Researcher: The target is a GNAT family N-acetyltransferase from Vagococcus carniphilus: MITTLPIEEKNNFHLVVIVEGEVVGTLMLSRTNQTTMRIEQVAISKKVQGQGLGVTLIEYAEEFSSELGFQYIFLTGRESAWSFYEKLGYQGNDVVEMNGTIRIKEFNKIIRVKEMETNG

The starting minibinder is: MERIRIQVYQDDEERGRYRRVAEVDLGDDDDDVFEIRLLRVKRVSDDQLRVVVRNADGTTRPALLEF

Predicted structure:
């Protein structure tokens, strides 16, 4: 398989943020297992100054995942984005890895199922 | 950011393209009612992702986004 293992998980989702008819942000969601979604390929247009639209995009990804029943989100964050994810409530692990010359960390967050909040 | 829309797509195996499965409109959209369809998302470098959409008028528009 050219896409070998991940293509069989047909639950990949692509989110796009559109402002005034222009795509200015995107990410991909991939299912790791029944309770865990992974955010990948977060990309934002430099034109929009990132922080407001990036927050909106991640928060919607969390809401979407929660509505599908997921409890956890994982992602890999470049050093330049660590503060962004921390401000969104993600917990970075202690292990710093390298991707080429760029430092990366894994992050996770417990998200809540929307119906669980309603039942609470 | 008054005219924000988020769309969610999933692969449509029967058609070999993306199928929209969710959409939310945020803010005011007072003069642009537009239909956009995701065609392609591709990483083009270590730092960049290329997204291609089709507008309602049939034209395609690329966007270059940064990680």
């Amino acid at each position: 398989m050219i896409t070998t293992l991940p293509i069989e998980e047909k639950n990949n989702f692509h989110l796009v943020v559109i402002v005034e008819g222009e795509v200015v942000g995107t990410l991909m969601l991939s299912r790791t297992n029944q309770t865990t979604m992974r955010i990948e390929q977060v990309a934002i247009s430099k034109k929009v100054q990132g922080q407001g639209l990036g927050v909106t995009l991640i928060e919607y990804a969390e809401e979407f995942s929660s509505e599908l029943g997921f409890q956890y989100i994982f992602l890999t964050g470049r050093e330049s984005a660590w503060s962004f994810y921390e401000k969104l409530g993600y917990q970075g692990n202690d292990v710093v890895e390298m991707n080429g010359t760029i430092r990366i960390k894994e992050f996770n967050k417990i998200i809540r199922v929307k119906e669980m909040e309603t039942n609470g | 950011m008054e005219r924000i829309r988020i769309q969610v797509y999933q692969d449509d195996e029967e058609r070999g393209r993306y199928r929209r499965v969710a959409e939310v409109d945020l803010g005011d959209d007072d003069d642009d009612v537009f239909e956009i369809r995701l065609l392609r998302v591709k990483r083009v470098s270590d730092d960049q992702l290329r997204v291609v959409v089709r507008n309602a008028d049939g034209t395609t528009r690329p966007a270059l986004l940064e990680f």

Modeller: Every structure and binding outcome here is a prediction, with no affinity measurements behind it.

Researcher: What do Y9V and F67W do? Binder Tyr9 pairs its backbone with target His14 and rests against target Val16, while binder Phe67 meets target Gln41.

Modeller: Computed binding goes down sharply, so the starting design remains the baseline. No reliable complex emerges. Losing the ring at 9 or adding bulk at 67 could be responsible.

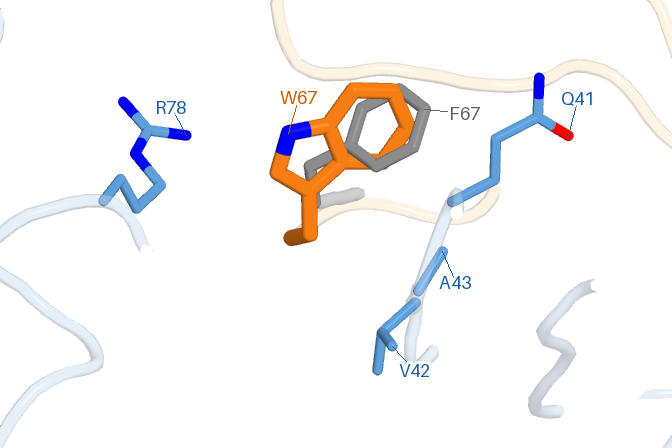
F67W near target Gln41, Val42, Ala43 and Arg78, with the old side chain gray, the new one orange and target residues blue. Each close-up shows one of several predicted models, with close polar atoms joined by dashes; the text goes by what most predictions agree on, which may be fewer bonds.

Researcher: And R5K with Y18P? Binder Arg5 contacts target Ile18 through backbone and side chain, and binder Tyr18 touches target His14.

Modeller: Predicted affinity is about the same, and neither edit is kept. Lys5 preserves the Ile18 contacts, probably because it offers a similar long aliphatic stem. Pro18 loses His14, a contact that seems dispensable.

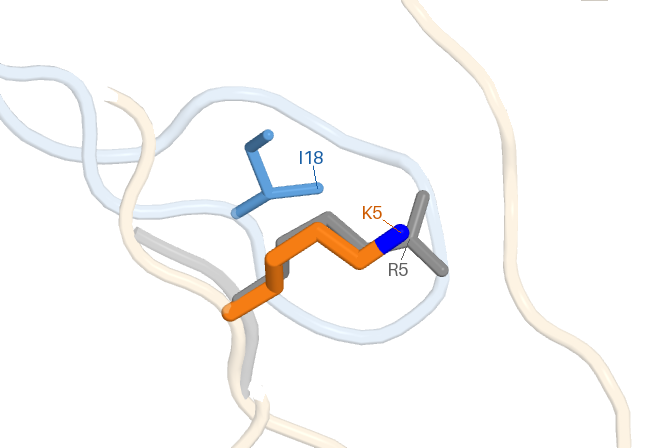
R5K beside target Ile18.

Researcher: What about F34N and F67V? The binder's Phe34 lies against target Ile18, Glu20 and Gly21, and its Phe67 against target Gln41.

Modeller: Computed binding hardly moves, so the baseline stands. Asn34 retains only Gly21, and Val67 just grazes the target. Neither aromatic ring appears essential.

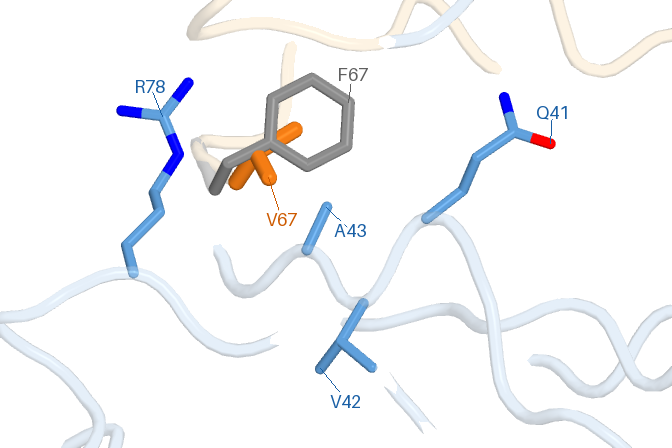
F67V near target Gln41, Val42, Ala43 and Arg78.

Researcher: The next mutant has Y9H and V53F. Binder Tyr9 meets target His14 and Val16, and binder Val53 meets target Val23.

Modeller: Predicted affinity holds level, and both are set aside. His9 keeps the backbone bond but loses Val16, suggesting that this side-chain contact is optional. Phe53 additionally reaches target Glu22, with no evident payoff.

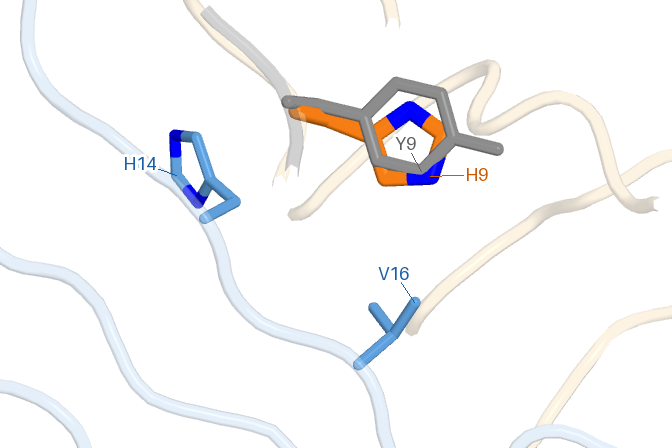
Y9H beside target His14 and Val16.

Researcher: How do L26I and D47L fare? Binder Leu26 only brushes target Thr56, and binder Asp47 forms a salt bridge with target Arg78.

Modeller: The pair is computed to be strongly unfavorable and is dropped. The binder has no dependable placement. A greasy replacement for the loop's charge may be costly, or branching at 26 may disturb the binder's fold.

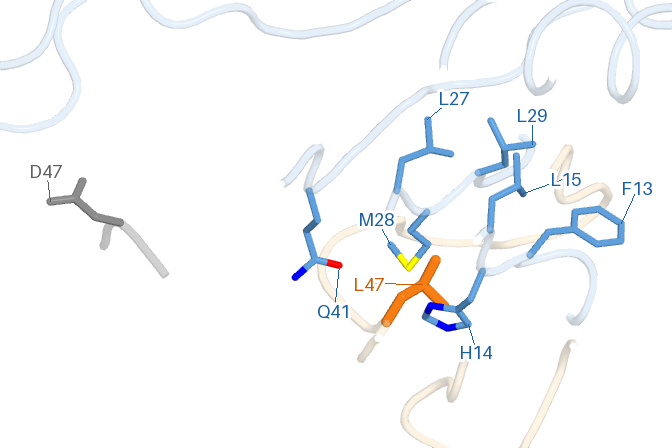
D47L overlaid on the baseline's pose, with target residues including Met28 and Gln41.

Researcher: Consider V8A and D46Y. Binder Val8 nestles among target Phe13, Leu15, Tyr60 and Phe64, while binder Asp46 has a backbone hydrogen bond to target Arg78.

Modeller: Predicted affinity decreases steeply, with no trustworthy pose, and the baseline stays. Alanine would probably underfill that hydrophobic patch, though a bulky tyrosine in the loop could also contribute.

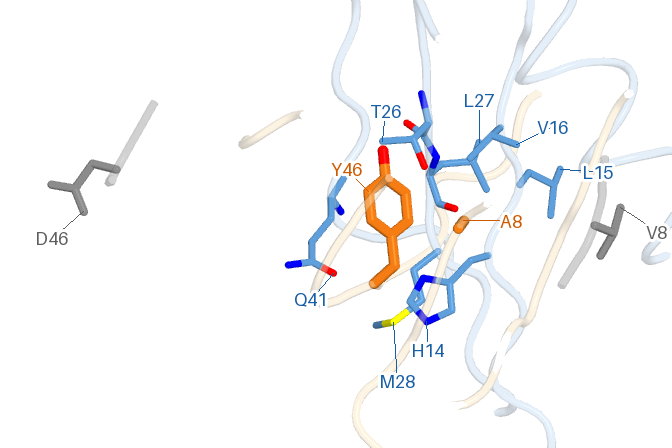
V8A and D46Y overlaid on the baseline's pose, with target residues including Leu15, Met28 and Gln41.

Researcher: What happens with I6R and E13R? Binder Ile6 leans on target Tyr60, and binder Glu13 makes a salt bridge with target Lys10.

Modeller: Computed binding falls a long way, so neither is retained. The complex is too uncertain to read. Plausibly, Arg6 puts charge on a hydrophobic surface, and Arg13 could repel Lys10.

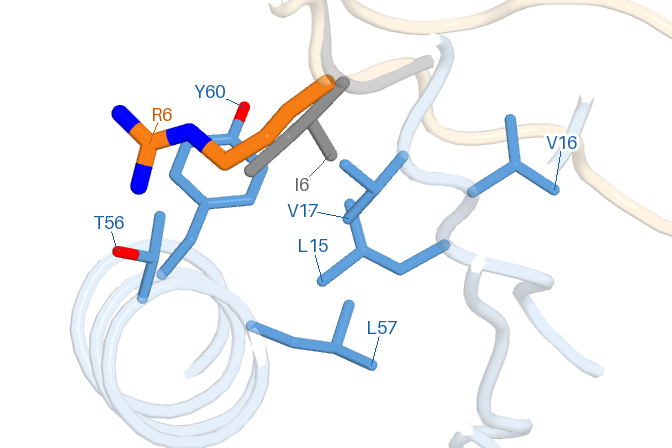
I6R near target Leu15, Val17, Leu57 and Tyr60.

Researcher: And E13D with D47K? The binder's Glu13 and Asp47 form salt bridges with target Lys10 and Arg78, respectively.

Modeller: Predicted affinity is essentially unchanged, as is the baseline. Asp13 merely skims target Asn11, and Lys47 makes no lasting contact. Both bridges vanish, so they probably contribute little, as is common for exposed ion pairs.

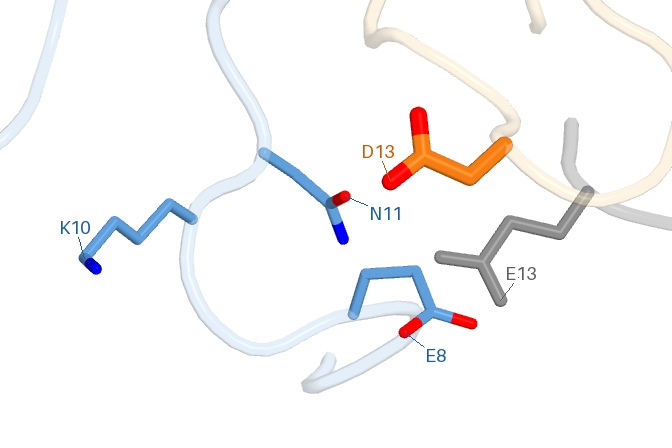
E13D near target Glu8, Lys10 and Asn11.

Researcher: Now take Y9L and L26H. Binder Tyr9 sits by target His14 and Val16, and binder Leu26 grazes target Thr56.

Modeller: This mutant is computed to be highly unfavorable, lacks a credible pose and is discarded. Position 9 may prefer a ring, since histidine is tolerated. Alternatively, Leu26 may support the fold, since both mutants replacing it fare badly.

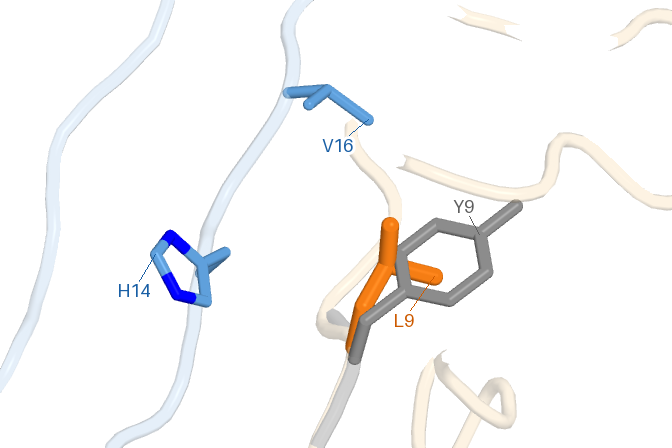
Y9L beside target His14 and Val16.

Researcher: What of V21I and D47E? Binder Val21 touches target Phe13, and binder Asp47 pairs with target Arg78.

Modeller: There is no real shift in computed binding, and the baseline carries on. Ile21 still meets Phe13, so an extra carbon seems to fit. Glu47 loses the bridge, again without apparent cost.

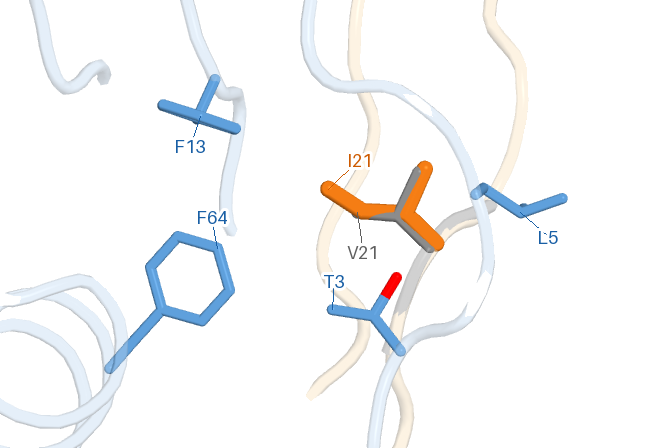
V21I near target Thr3, Leu5, Phe13 and Phe64.

Researcher: How about E23A and F67M? Binder Glu23 has no persistent contact with the target, and binder Phe67 rests on target Gln41.

Modeller: Predicted affinity increases, making this the new baseline. Met67 keeps Gln41, Ala23 stays clear, and binder Asp11 gains a hydrogen bond to target His14. Flexible methionine may fit more comfortably, but removing the charge at 23 could matter too.

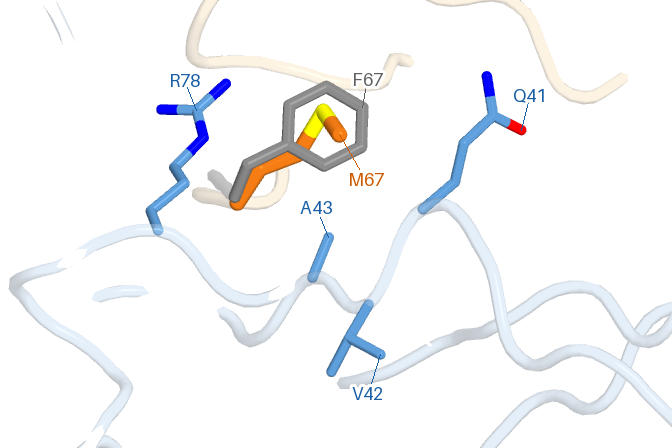
F67M near target Gln41, Val42, Ala43 and Arg78.

Researcher: Next are M1L and E13P. In this baseline, binder Met1 touches target Glu20, and binder Glu13 only brushes target Asn11.

Modeller: Computed binding goes up, and both edits carry forward. Leu1 lies against target Gln51 and Leu53, while Pro13 still just grazes Asn11. The hydrophobic contact might help, as might a loop stiffened by proline.

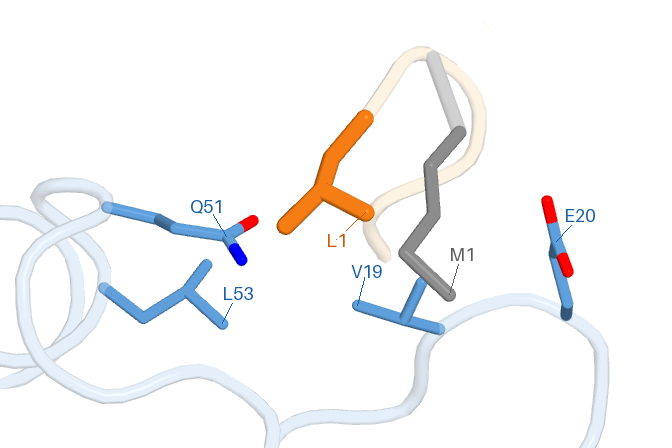
M1L near target Val19, Glu20, Gln51 and Leu53.

Researcher: What do L65A and E66Q give? Binder Leu65 fits between target Val24 to Thr26 and Ala43 to Ser45. Binder Glu66 pairs its backbone with target Ile44 and touches target Lys46.

Modeller: Predicted affinity decreases greatly, and the baseline is kept. No convincing complex forms. Alanine would probably leave a gap where leucine spans neighboring target segments, though this mutant cannot separate the edits.

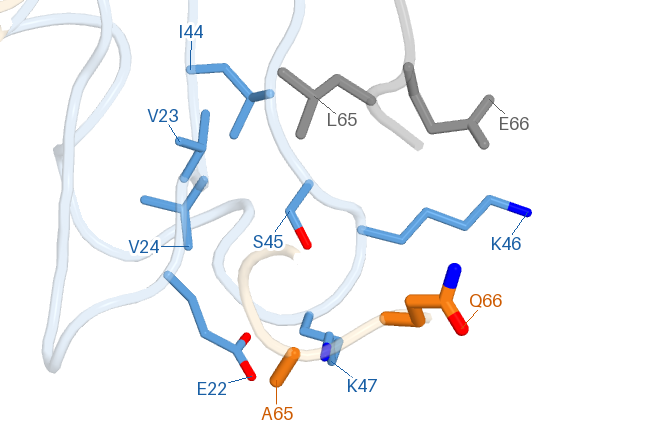
L65A and E66Q overlaid on the baseline's pose, with target residues including Val24, Ile44, Ser45 and Lys46.

Researcher: And E66Q alongside D11E? Binder Asp11 hydrogen-bonds to target His14 and the backbone of target Asn12, while binder Glu66 meets target Ile44 and Lys46.

Modeller: That combination is computed to be favorable and becomes the baseline. Glu11 adds hydrogen bonds with target Asn11 and Asn12 and settles against His14, perhaps through its longer reach. Gln66 preserves its contacts, which points to L65A as the previous mutant's likely problem.

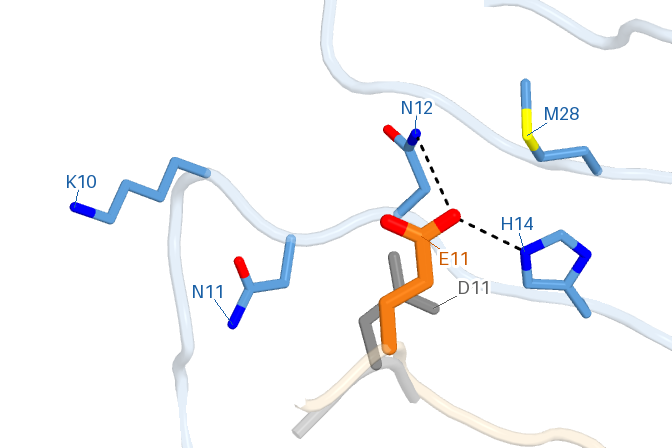
D11E near target Asn11, Asn12 and His14.

Researcher: What about Q7E and D25N? Binder Gln7 pairs its backbone with target Val16 and touches target Ile18. Binder Asp25 makes no consistent target contact.

Modeller: Computed binding goes up, so both join the baseline. The edited positions' contacts are unchanged and don't explain the gain. Elsewhere, binder Val21 reaches target Phe64, and binder Asn55 hydrogen-bonds to the backbone of target Gly21.

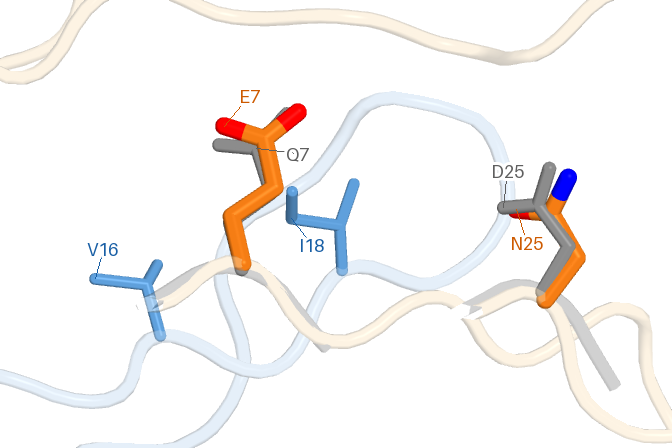
Q7E beside target Val16 and Ile18.

Researcher: Consider R3G and N55R. Binder Arg3 now skims target Ile18 to Glu20, and binder Asn55 has that bond to target Gly21.

Modeller: A large drop in predicted affinity leaves the baseline in place. The binder's position is unresolved. Glycine may loosen the approach to its first strand, or arginine may be too long to replace asparagine's bond.

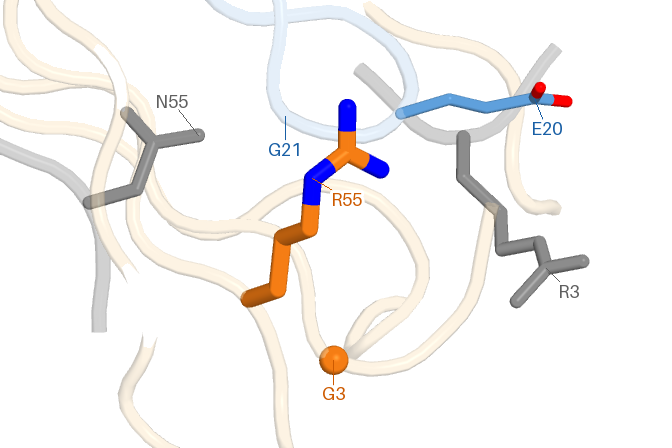
R3G and N55R overlaid on the baseline's pose, with target Glu20 and Gly21.

Researcher: How do F34Y and Q66E fare? Binder Phe34 rests on target Glu20 and Gly21, and binder Gln66 meets target Ile44 and Lys46.

Modeller: Computed binding goes down, and neither is adopted. Glu66 keeps its contacts, but Tyr34 disengages and binder Asn55 loses its bond to Gly21. Since Asn34 is tolerated earlier, tyrosine's bulk may be the issue, though the restored charge at 66 could also count.

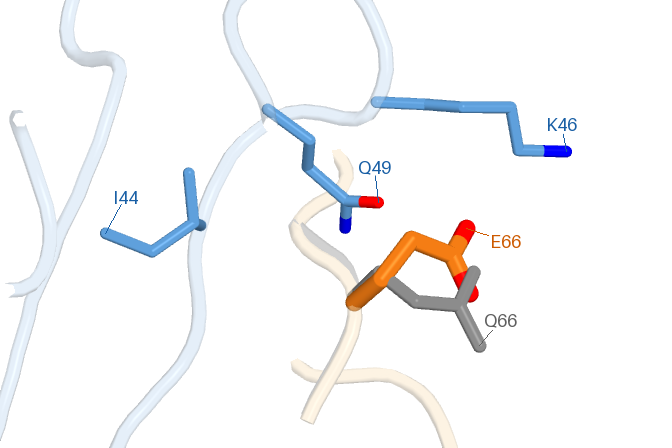
Q66E near target Ile44, Lys46 and Gln49.

Researcher: And R19F with M67K? Binder Arg19 hydrogen-bonds to the backbone of target Pro6, and binder Met67 touches target Gln41.

Modeller: They are computed to be very unfavorable, so the baseline holds. Phe19, whose side chain cannot donate that bond, loses contact. Lys67 only grazes Gln41 and its surroundings, where target Arg78 may repel it.

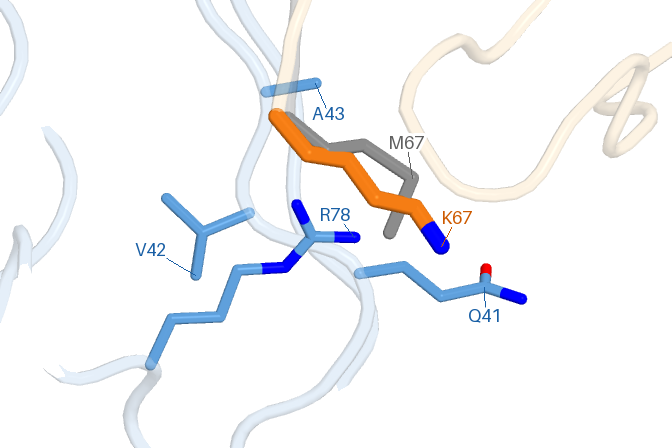
M67K near target Gln41, Val42, Ala43 and Arg78.

Researcher: What happens with L49A and Q66I? Binder Leu49 lies against target Gln41 and Ala43, and binder Gln66 contacts target Ile44 and Lys46.

Modeller: Predicted affinity decreases substantially, and both are rejected. Ala49 scarcely reaches Ala43. Ile66 keeps the Ile44 pairing and gains a backbone bond to target Gln49, but loses Lys46. Binder Glu11 also loses target His14. Thinner packing at 49 or lost polarity at 66 could be the cause.

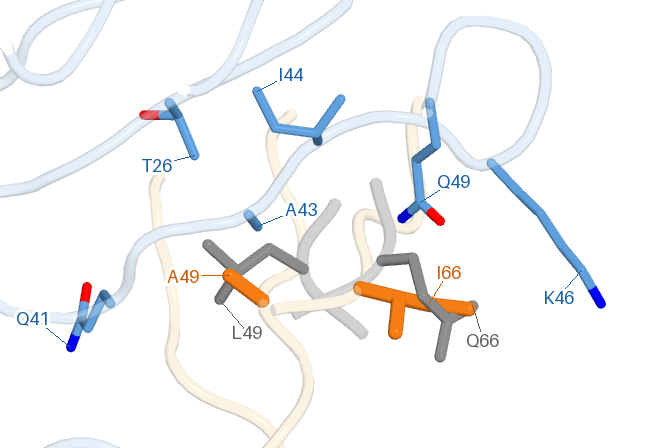
Q66I and L49A near target Gln41, Ala43, Ile44, Lys46 and Gln49.

Researcher: Which design comes out best overall?

Modeller: The one combining M1L, Q7E, D11E, E13P, E23A, D25N, E66Q and F67M. Its predicted affinity is far above the start's, with a confidently modelled interface. Its sequence is: LERIRIEVYQEDPERGRYRRVAAVNLGDDDDDVFEIRLLRVKRVSDDQLRVVVRNADGTTRPALLQM

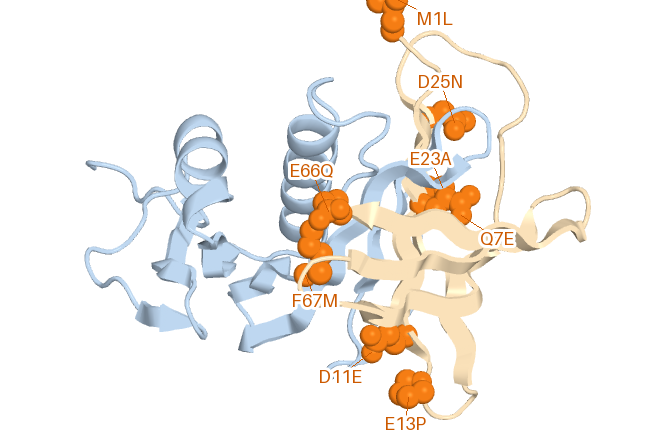
The final complex, with the target pale blue, the binder pale orange and side chains that differ from the start as orange spheres.

Researcher: What does this target want from a binder?

Modeller: The predictions favor backbone pairing from binder positions 5, 7, 9 and 11 to the target strand running from Asn12 to Ile18, and from binder 66 to target Ile44. Hydrophobic side chains support this: binder Ile6 and Val8 at the patch around target Tyr60, and binder Leu49 and Leu65 near target Ala43.

The favored designs also carry glutamate at binder 11, a ring at 9, leucine at 26, hydrogen-bond donors at 19 and 55, glutamine at 66 and methionine at 67. Salt bridges to target Lys10 and Arg78 appear optional.

The predictions argue against shrinking the hydrophobic anchors, placing charge at binder 6, or using tryptophan or lysine at 67. Because the edits come in pairs, each individual preference remains an inference.